Researcher: The target is an ArnR1-like winged helix-turn-helix domain-containing protein from a Thermoplasmatales archaeon.

Target sequence: MIEEVAEDILLALLVHNVENKGGWVGKDYLRIKVNNDIDDALSFLEKNGFIEIKDENHLRITESGISYILDRV

Starting binder: SLLRALRELREAPGPGEMIEALKALIEELKRIKKEHPSISADLDKAISSTEDVLASVENGDDEDLEEKKITLGIDNAIVVYKLRQEAREAANN

The predicted pose of the binder on its target:
């Protein structure tokens, strides 16, 4: 359940990272793209170093996050 | 399915199994491309990066192989994401 939402988040952030050559993603935009409650999954991802959060509302996938999602899909 | 093909590649215990998994992944990507013209460019990239890994493994060429595997992973993950987004859009109609 939370793992599936976390995977959707990482995939969305990965695609954004590739298509925009990096950059930060707004939390509200991400909530729309994933179409789910993301708060618990974001806490998991941040605690494990798979994402960075800036200003409480901007997110970016990390190198560890990329490695993690590639090992799961 | 694409996810099953990717898992089988990841879990391949040796070069022979890896070659067979790469070939299966290429065939699955080609099948998906016939059914999903809107993501054809992403599928072409995934096919190309998967073919690059296959060629290296078949020839015993390990130069840049890990980088090629990462590129394969990223290109295929983008296809997974876009297939999911397409399915989500279809369900909302």
């Amino acid at each position: 359940m939370i793992e599936e939402v976390a995977e959707d988040i990482l995939l969305a952030l990965l695609v954004h990272n590739v298509e925009n050559k990096g950059g930060w993603v707004g939390k509200d935009y991400l909530r729309i793209k994933v179409n789910n409650d993301i708060d618990d999954a974001l806490s998991f991802l941040e605690k494990n170093g798979f994402i960075e959060i800036k200003d409480e509302n901007h997110l970016r996938i990390t190198e560890s996050g990329i490695s993690y999602i590639l090992d799961r899909v | 399915s694409l996810l099953r093909a990717l898992r089988e590649l990841r879990e391949a215990p040796g070069p022979g199994e890896m070659i067979e998994a790469l070939k299966a992944l290429i065939e699955e990507l080609k099948r998906i491309k016939k059914e999903h013209p809107s993501i054809s460019a992403d599928l072409d990239k995934a096919i190309s990066s998967t073919e690059d890994v296959l060629a290296s493994v078949e020839n015993g060429d390990d130069e840049d192989l890990e980088e090629k595997k990462i590129t394969l992973g990223i290109d295929n993950a983008i296809v997974v994401y876009k297939l999911r987004q397409e399915a989500r859009e279809a369900a909302n109609n």

Modeller: However plausible they look, all the structures and binding effects here are computed, not measured.

Researcher: The first design makes two binder swaps, Arg10His and Lys82Arg. Arg10, in helix 1, hydrogen-bonds to the backbone of target Asp71 and Val73, while Lys82, in helix 4, forms a salt bridge with target Glu19. Would this count as affinity maturation?

Modeller: No, predicted affinity erodes. Arg82 keeps the salt bridge, and His10 bonds to the target backbone at Leu70 and Val73. Losing arginine's charge beside Asp71 may be the cost, but the swaps aren't separated.

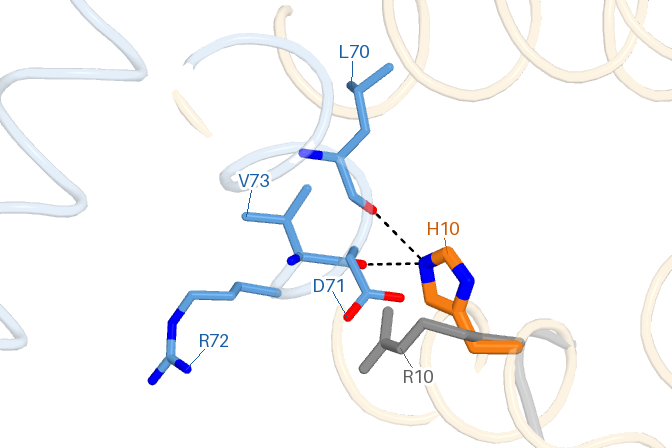
Arg10His near target Leu70, Asp71 and Val73, with the old side chain gray, the new one orange and target residues blue. These views use one predicted model apiece and draw its polar contacts as dashes; some don't hold up in repeat predictions, and the text doesn't count them.

Researcher: Back on the starting binder, Arg88 in helix 4 hydrogen-bonds to the backbone of target Lys33. Does binding rise after Arg88Met?

Modeller: No, it stays flat in the prediction. Met88 rests against Asn35 in a target loop, so the hydrogen bond seems replaceable.

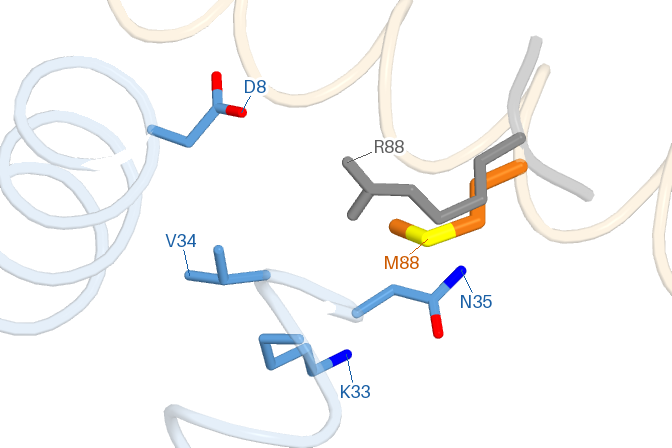
Arg88Met with target Asp8, Lys33, Val34 and Asn35.

Researcher: Binder Asp44, in helix 3, has no stable contact with the target. Does Asp44Ser disrupt association?

Modeller: No, modelled association is essentially unaffected. Serine makes no lasting contact either, which probably explains it.

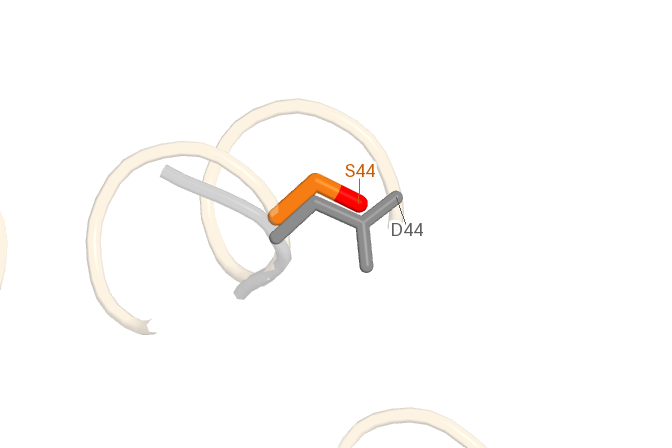
Asp44Ser, with no target residue close enough to draw.

Researcher: Binder Leu6, in helix 1, lies against target Val73, and Arg10 holds the backbone there. Does Leu6Tyr with Arg10Leu improve binding, or is it a liability?

Modeller: It's a large predicted liability. Tyr6 touches target Leu70 and Val73 and bonds to the Leu70 backbone. Leu10 still meets Asp71, but its side chain cannot hydrogen-bond. That loss may matter, though tyrosine's bulk could contribute too.

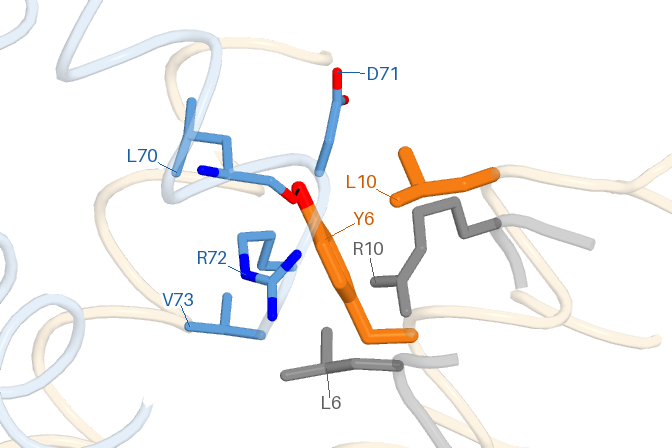
Leu6Tyr and Arg10Leu beside target Leu70 through Val73.

Researcher: Would Arg10Glu alone, replacing that same backbone-bonding arginine, mature affinity?

Modeller: No, computed affinity erodes sharply. Glu10 loses the hydrogen bonds and puts a negative charge near target Asp71, and binder Arg88 lets go of Lys33. The end of this target helix likely favors a positive hydrogen-bond donor, which fits all three replacements of Arg10.

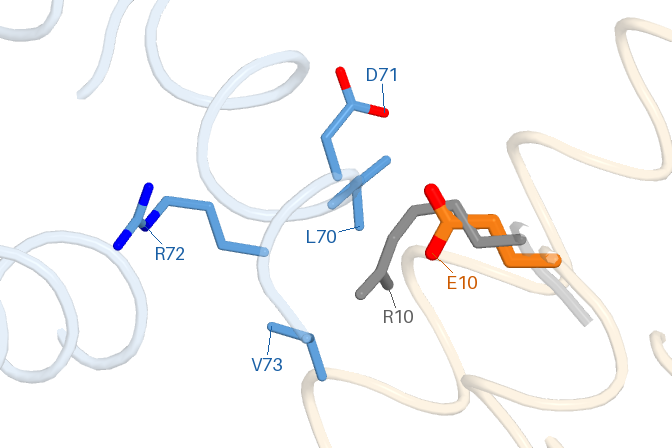
Arg10Glu beside target Leu70 through Val73.

Researcher: Binder Tyr81, in helix 4, covers target Leu11, Ala12 and Val15. Does binding rise with Tyr81Asp?

Modeller: No, it is predicted to fall. Asp81 reaches Leu11 and Val15 but not Ala12, although binder Arg84 gains contact with Leu11. A small, charged side chain is probably a poor cover for this hydrophobic patch.

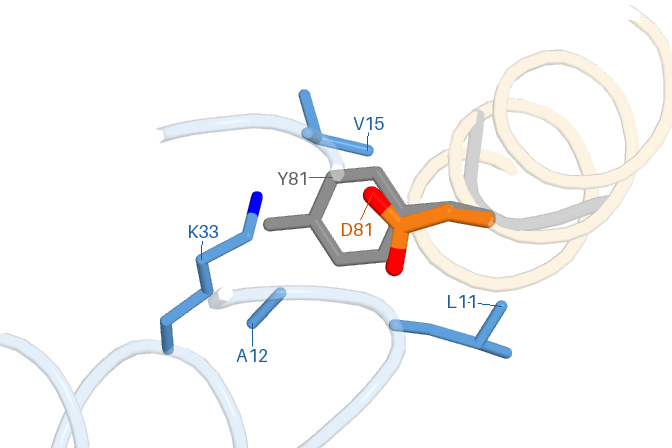
Tyr81Asp with target Leu11, Ala12, Val15 and Lys33.

Researcher: Binder Leu3, in helix 1, sits against target Val73. Does Leu3Trp disrupt association?

Modeller: Yes, severely, according to the prediction. Trp3 still touches Val73, so the contacts don't explain it. The large ring may fit poorly.

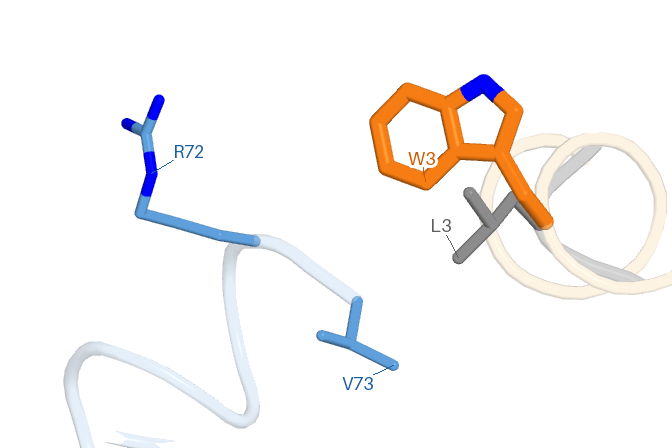
Leu3Trp with target Arg72 and Val73.

Researcher: In binder helix 4, Ile78 packs against target Val15 and Val18, and Arg88 bonds to target Lys33. Is Ile78Gln with Arg88Glu an improvement or a liability?

Modeller: A major liability in the model. The binder can't be placed reliably, so there are no new contacts to trust. Glutamine may suit the valines poorly, and glutamate might repel target Asp8, but neither can be singled out.

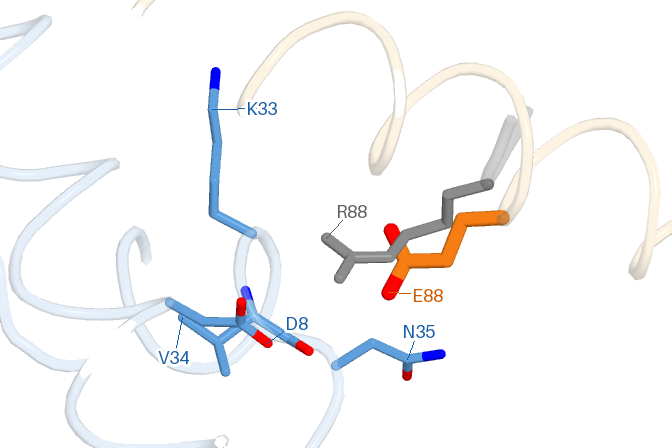
Arg88Glu with target Asp8, Lys33, Val34 and Asn35.

Researcher: Returning to binder Leu3, against target Val73, would Leu3Phe mature affinity?

Modeller: No, expected affinity erodes, though less than with tryptophan. Phe3 keeps the Val73 contact. The trend suggests that bigger rings fit progressively worse here.

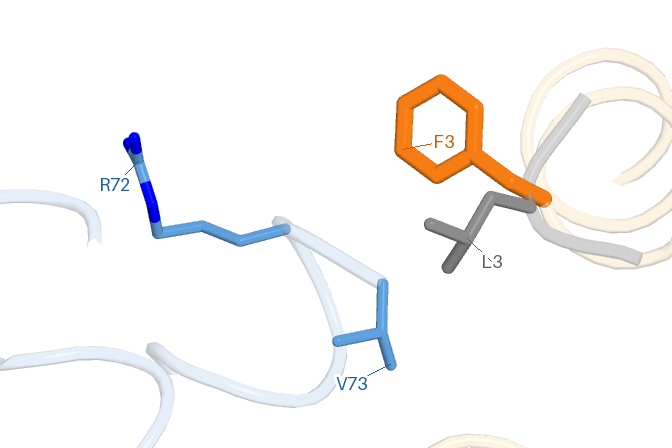
Leu3Phe with target Arg72 and Val73.

Researcher: Binder Val80, in helix 4, only grazes target Leu11. Does binding rise after Val80Ala?

Modeller: No, predicted binding falls steeply. Ala80 has no persistent target contact, and binder Arg88 loses its bond to Lys33. Those small losses hardly explain the drop. Perhaps valine supports the packing around it.

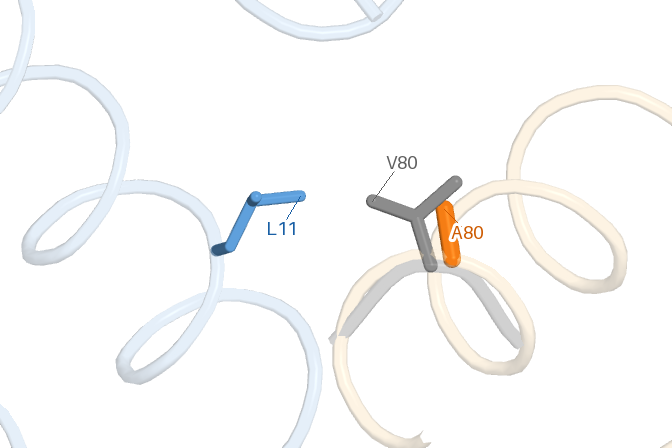
Val80Ala with target Leu11.

Researcher: Binder Ile70, also in helix 4, just brushes target Leu70. Does Ile70Met disrupt association?

Modeller: No, computed association is about the same. Met70 lightly touches target Ile66 and Leu70, while binder Ile74 loses its packing against Leu70. There seems to be little net gain.

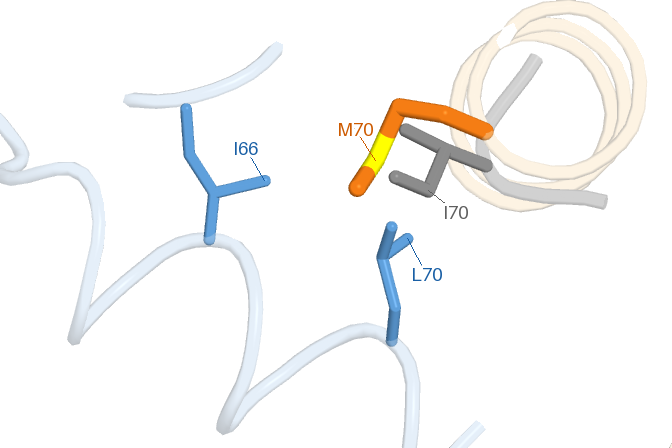
Ile70Met with target Ile66 and Leu70.

Researcher: Does Arg88Leu, replacing the binder's link to the target Lys33 backbone, help or hurt?

Modeller: Neither; it's predicted to be neutral. Like methionine, leucine settles against target Asn35, again suggesting that arginine is dispensable here. The starting binder remains the best design so far.

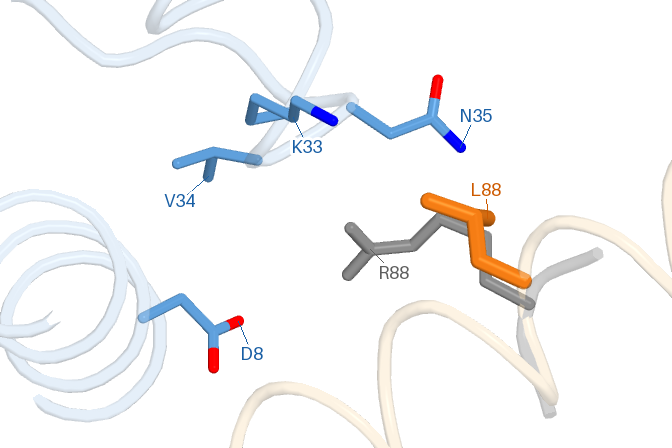
Arg88Leu with target Asp8, Lys33, Val34 and Asn35.

Researcher: Binder Leu6 touches target Val73, and binder Ile70 skims target Leu70. Would Leu6Arg with Ile70Tyr mature affinity?

Modeller: Yes, it matures predicted affinity, and both swaps carry forward. Arg6 stays against Val73 and hydrogen-bonds to the backbone of target Leu70 and Val73. Tyr70 packs onto target Ile66 and Leu70. Binder Ile74 also gains target Leu14, while binder Arg84 gains Leu11 and a salt bridge to Glu7. Extra backbone bonding and fuller hydrophobic coverage could both help, but the credit can't be divided.

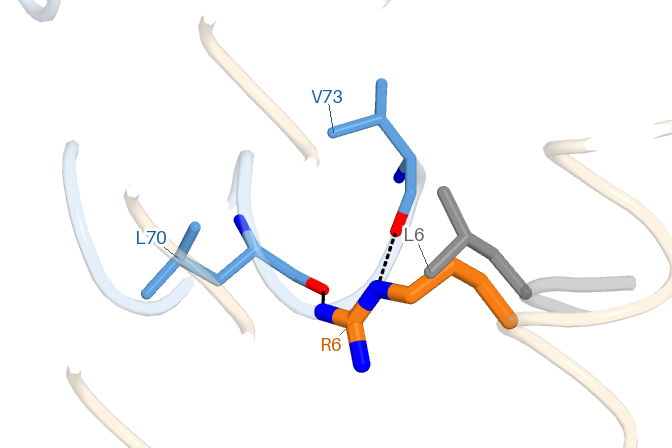
Leu6Arg with target Leu70 and Val73.

Researcher: In that design, Ala77 in binder helix 4 is only just within reach of target Leu11, Leu14, Leu70 and Val73. Does binding rise after Ala77Leu?

Modeller: Yes, modelled binding rises, making this the best design so far. Leu77 packs against all four, plus target Ile69. It likely fills a hydrophobic hollow between two target helices that alanine left open, outweighing the loss of binder Arg84's bridge to Glu7.

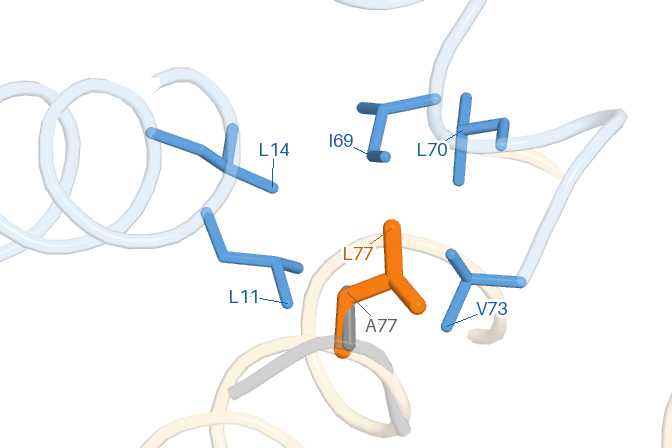
Ala77Leu among target Leu11, Leu14, Ile69, Leu70 and Val73.

Researcher: With Leu77 kept, binder Arg6 bonds to the target backbone at Leu70 and Val73, and binder Lys82 pairs with target Glu19. Does Arg6Leu with Lys82Leu disrupt association?

Modeller: Yes, predicted association is badly disrupted. Neither leucine holds a steady target contact. Binder Arg10 also loses its bond to Asp71, and binder Val80 its contact with Val73. Removing two polar anchors probably costs the binding, though their shares are unknown.

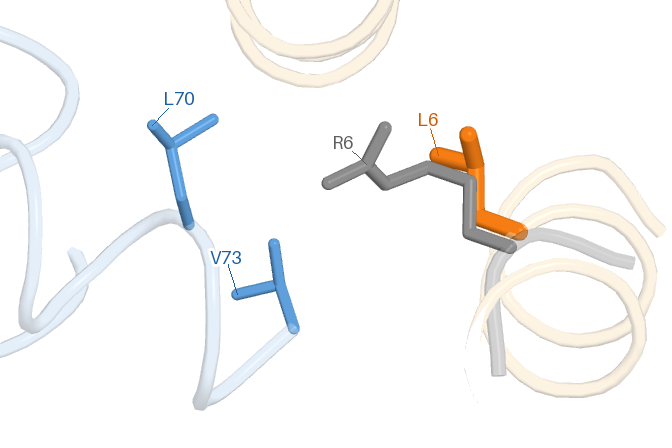
Arg6Leu with target Leu70 and Val73.

Researcher: In the best design so far, Ile78 meets target Val15 and Val18, and Tyr81 covers target Leu11, Ala12 and Val15. Is Ile78Tyr with Tyr81Phe an improvement or a liability?

Modeller: The prediction shows a large liability. Phe81 keeps the old contacts and adds target Lys33, while Tyr78 trades Val18 for Glu19. Binder Arg84 regains Glu7, but Lys82 loses its bridge to Glu19 and Ile74 slips off target Leu70. Crowding by Tyr78 is plausible, although the missing hydroxyl at 81 could matter too.

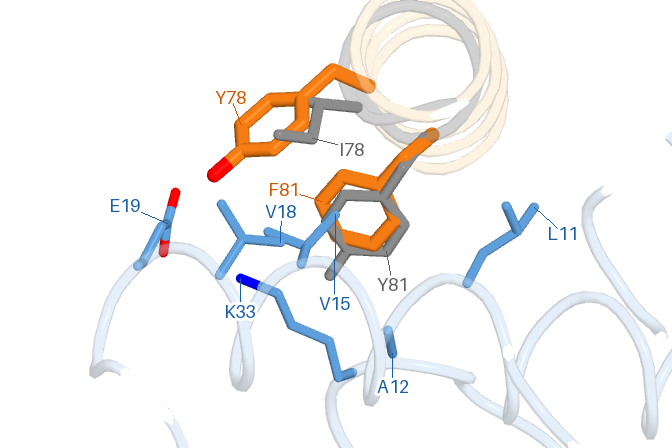
Ile78Tyr and Tyr81Phe with target Leu11, Ala12, Val15, Val18, Glu19 and Lys33.

Researcher: Which design is best overall?

Modeller: The one with Leu6Arg, Ile70Tyr and Ala77Leu. It is predicted to bind far better than the starting binder, with a confidently modelled interface.

Final binder: SLLRARRELREAPGPGEMIEALKALIEELKRIKKEHPSISADLDKAISSTEDVLASVENGDDEDLEEKKYTLGIDNLIVVYKLRQEAREAANN

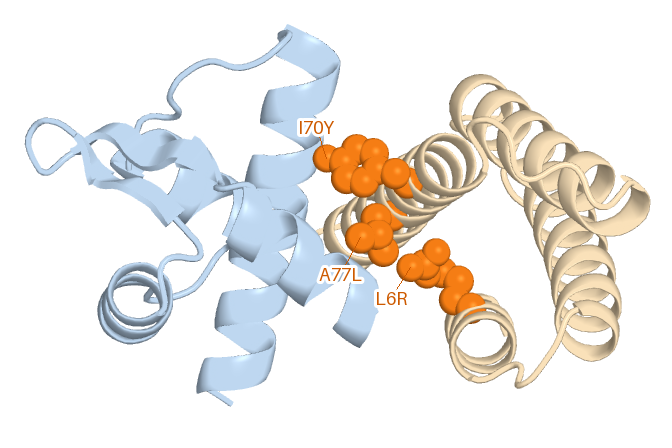
The whole final complex, with the target pale blue, the binder pale orange and side chains that differ from the start as orange spheres.

Researcher: So what does this target want from a binder?

Modeller: The predictions favor a hydrophobic face on binder helix 4. Leu77 fills the space among target Leu11, Leu14, Ile69, Leu70 and Val73, which is the clearest single gain. Around it, Tyr70 and Ile74 cover target Leu70, Ile78 meets Val15 and Val18, Val80 touches Val73, and Tyr81 covers Leu11, Ala12 and Val15.

At the edges, they favor positive side chains. Binder Arg6 and Arg10 donate hydrogen bonds to the target backbone from Leu70 to Val73, Lys82 pairs with Glu19, and Arg84 and Arg88 pair with Asp8. Evidence for Arg6, Tyr70, Ile78 and Lys82 comes only from paired swaps. Binder position 88 tolerates methionine or leucine, and 44 tolerates serine.

The predictions argue against acidic residues at binder positions 10 and 81, aromatic rings in place of Leu3, and shrinking Val80 to alanine. With less certainty, they also discourage polar or bulky replacements for Ile78.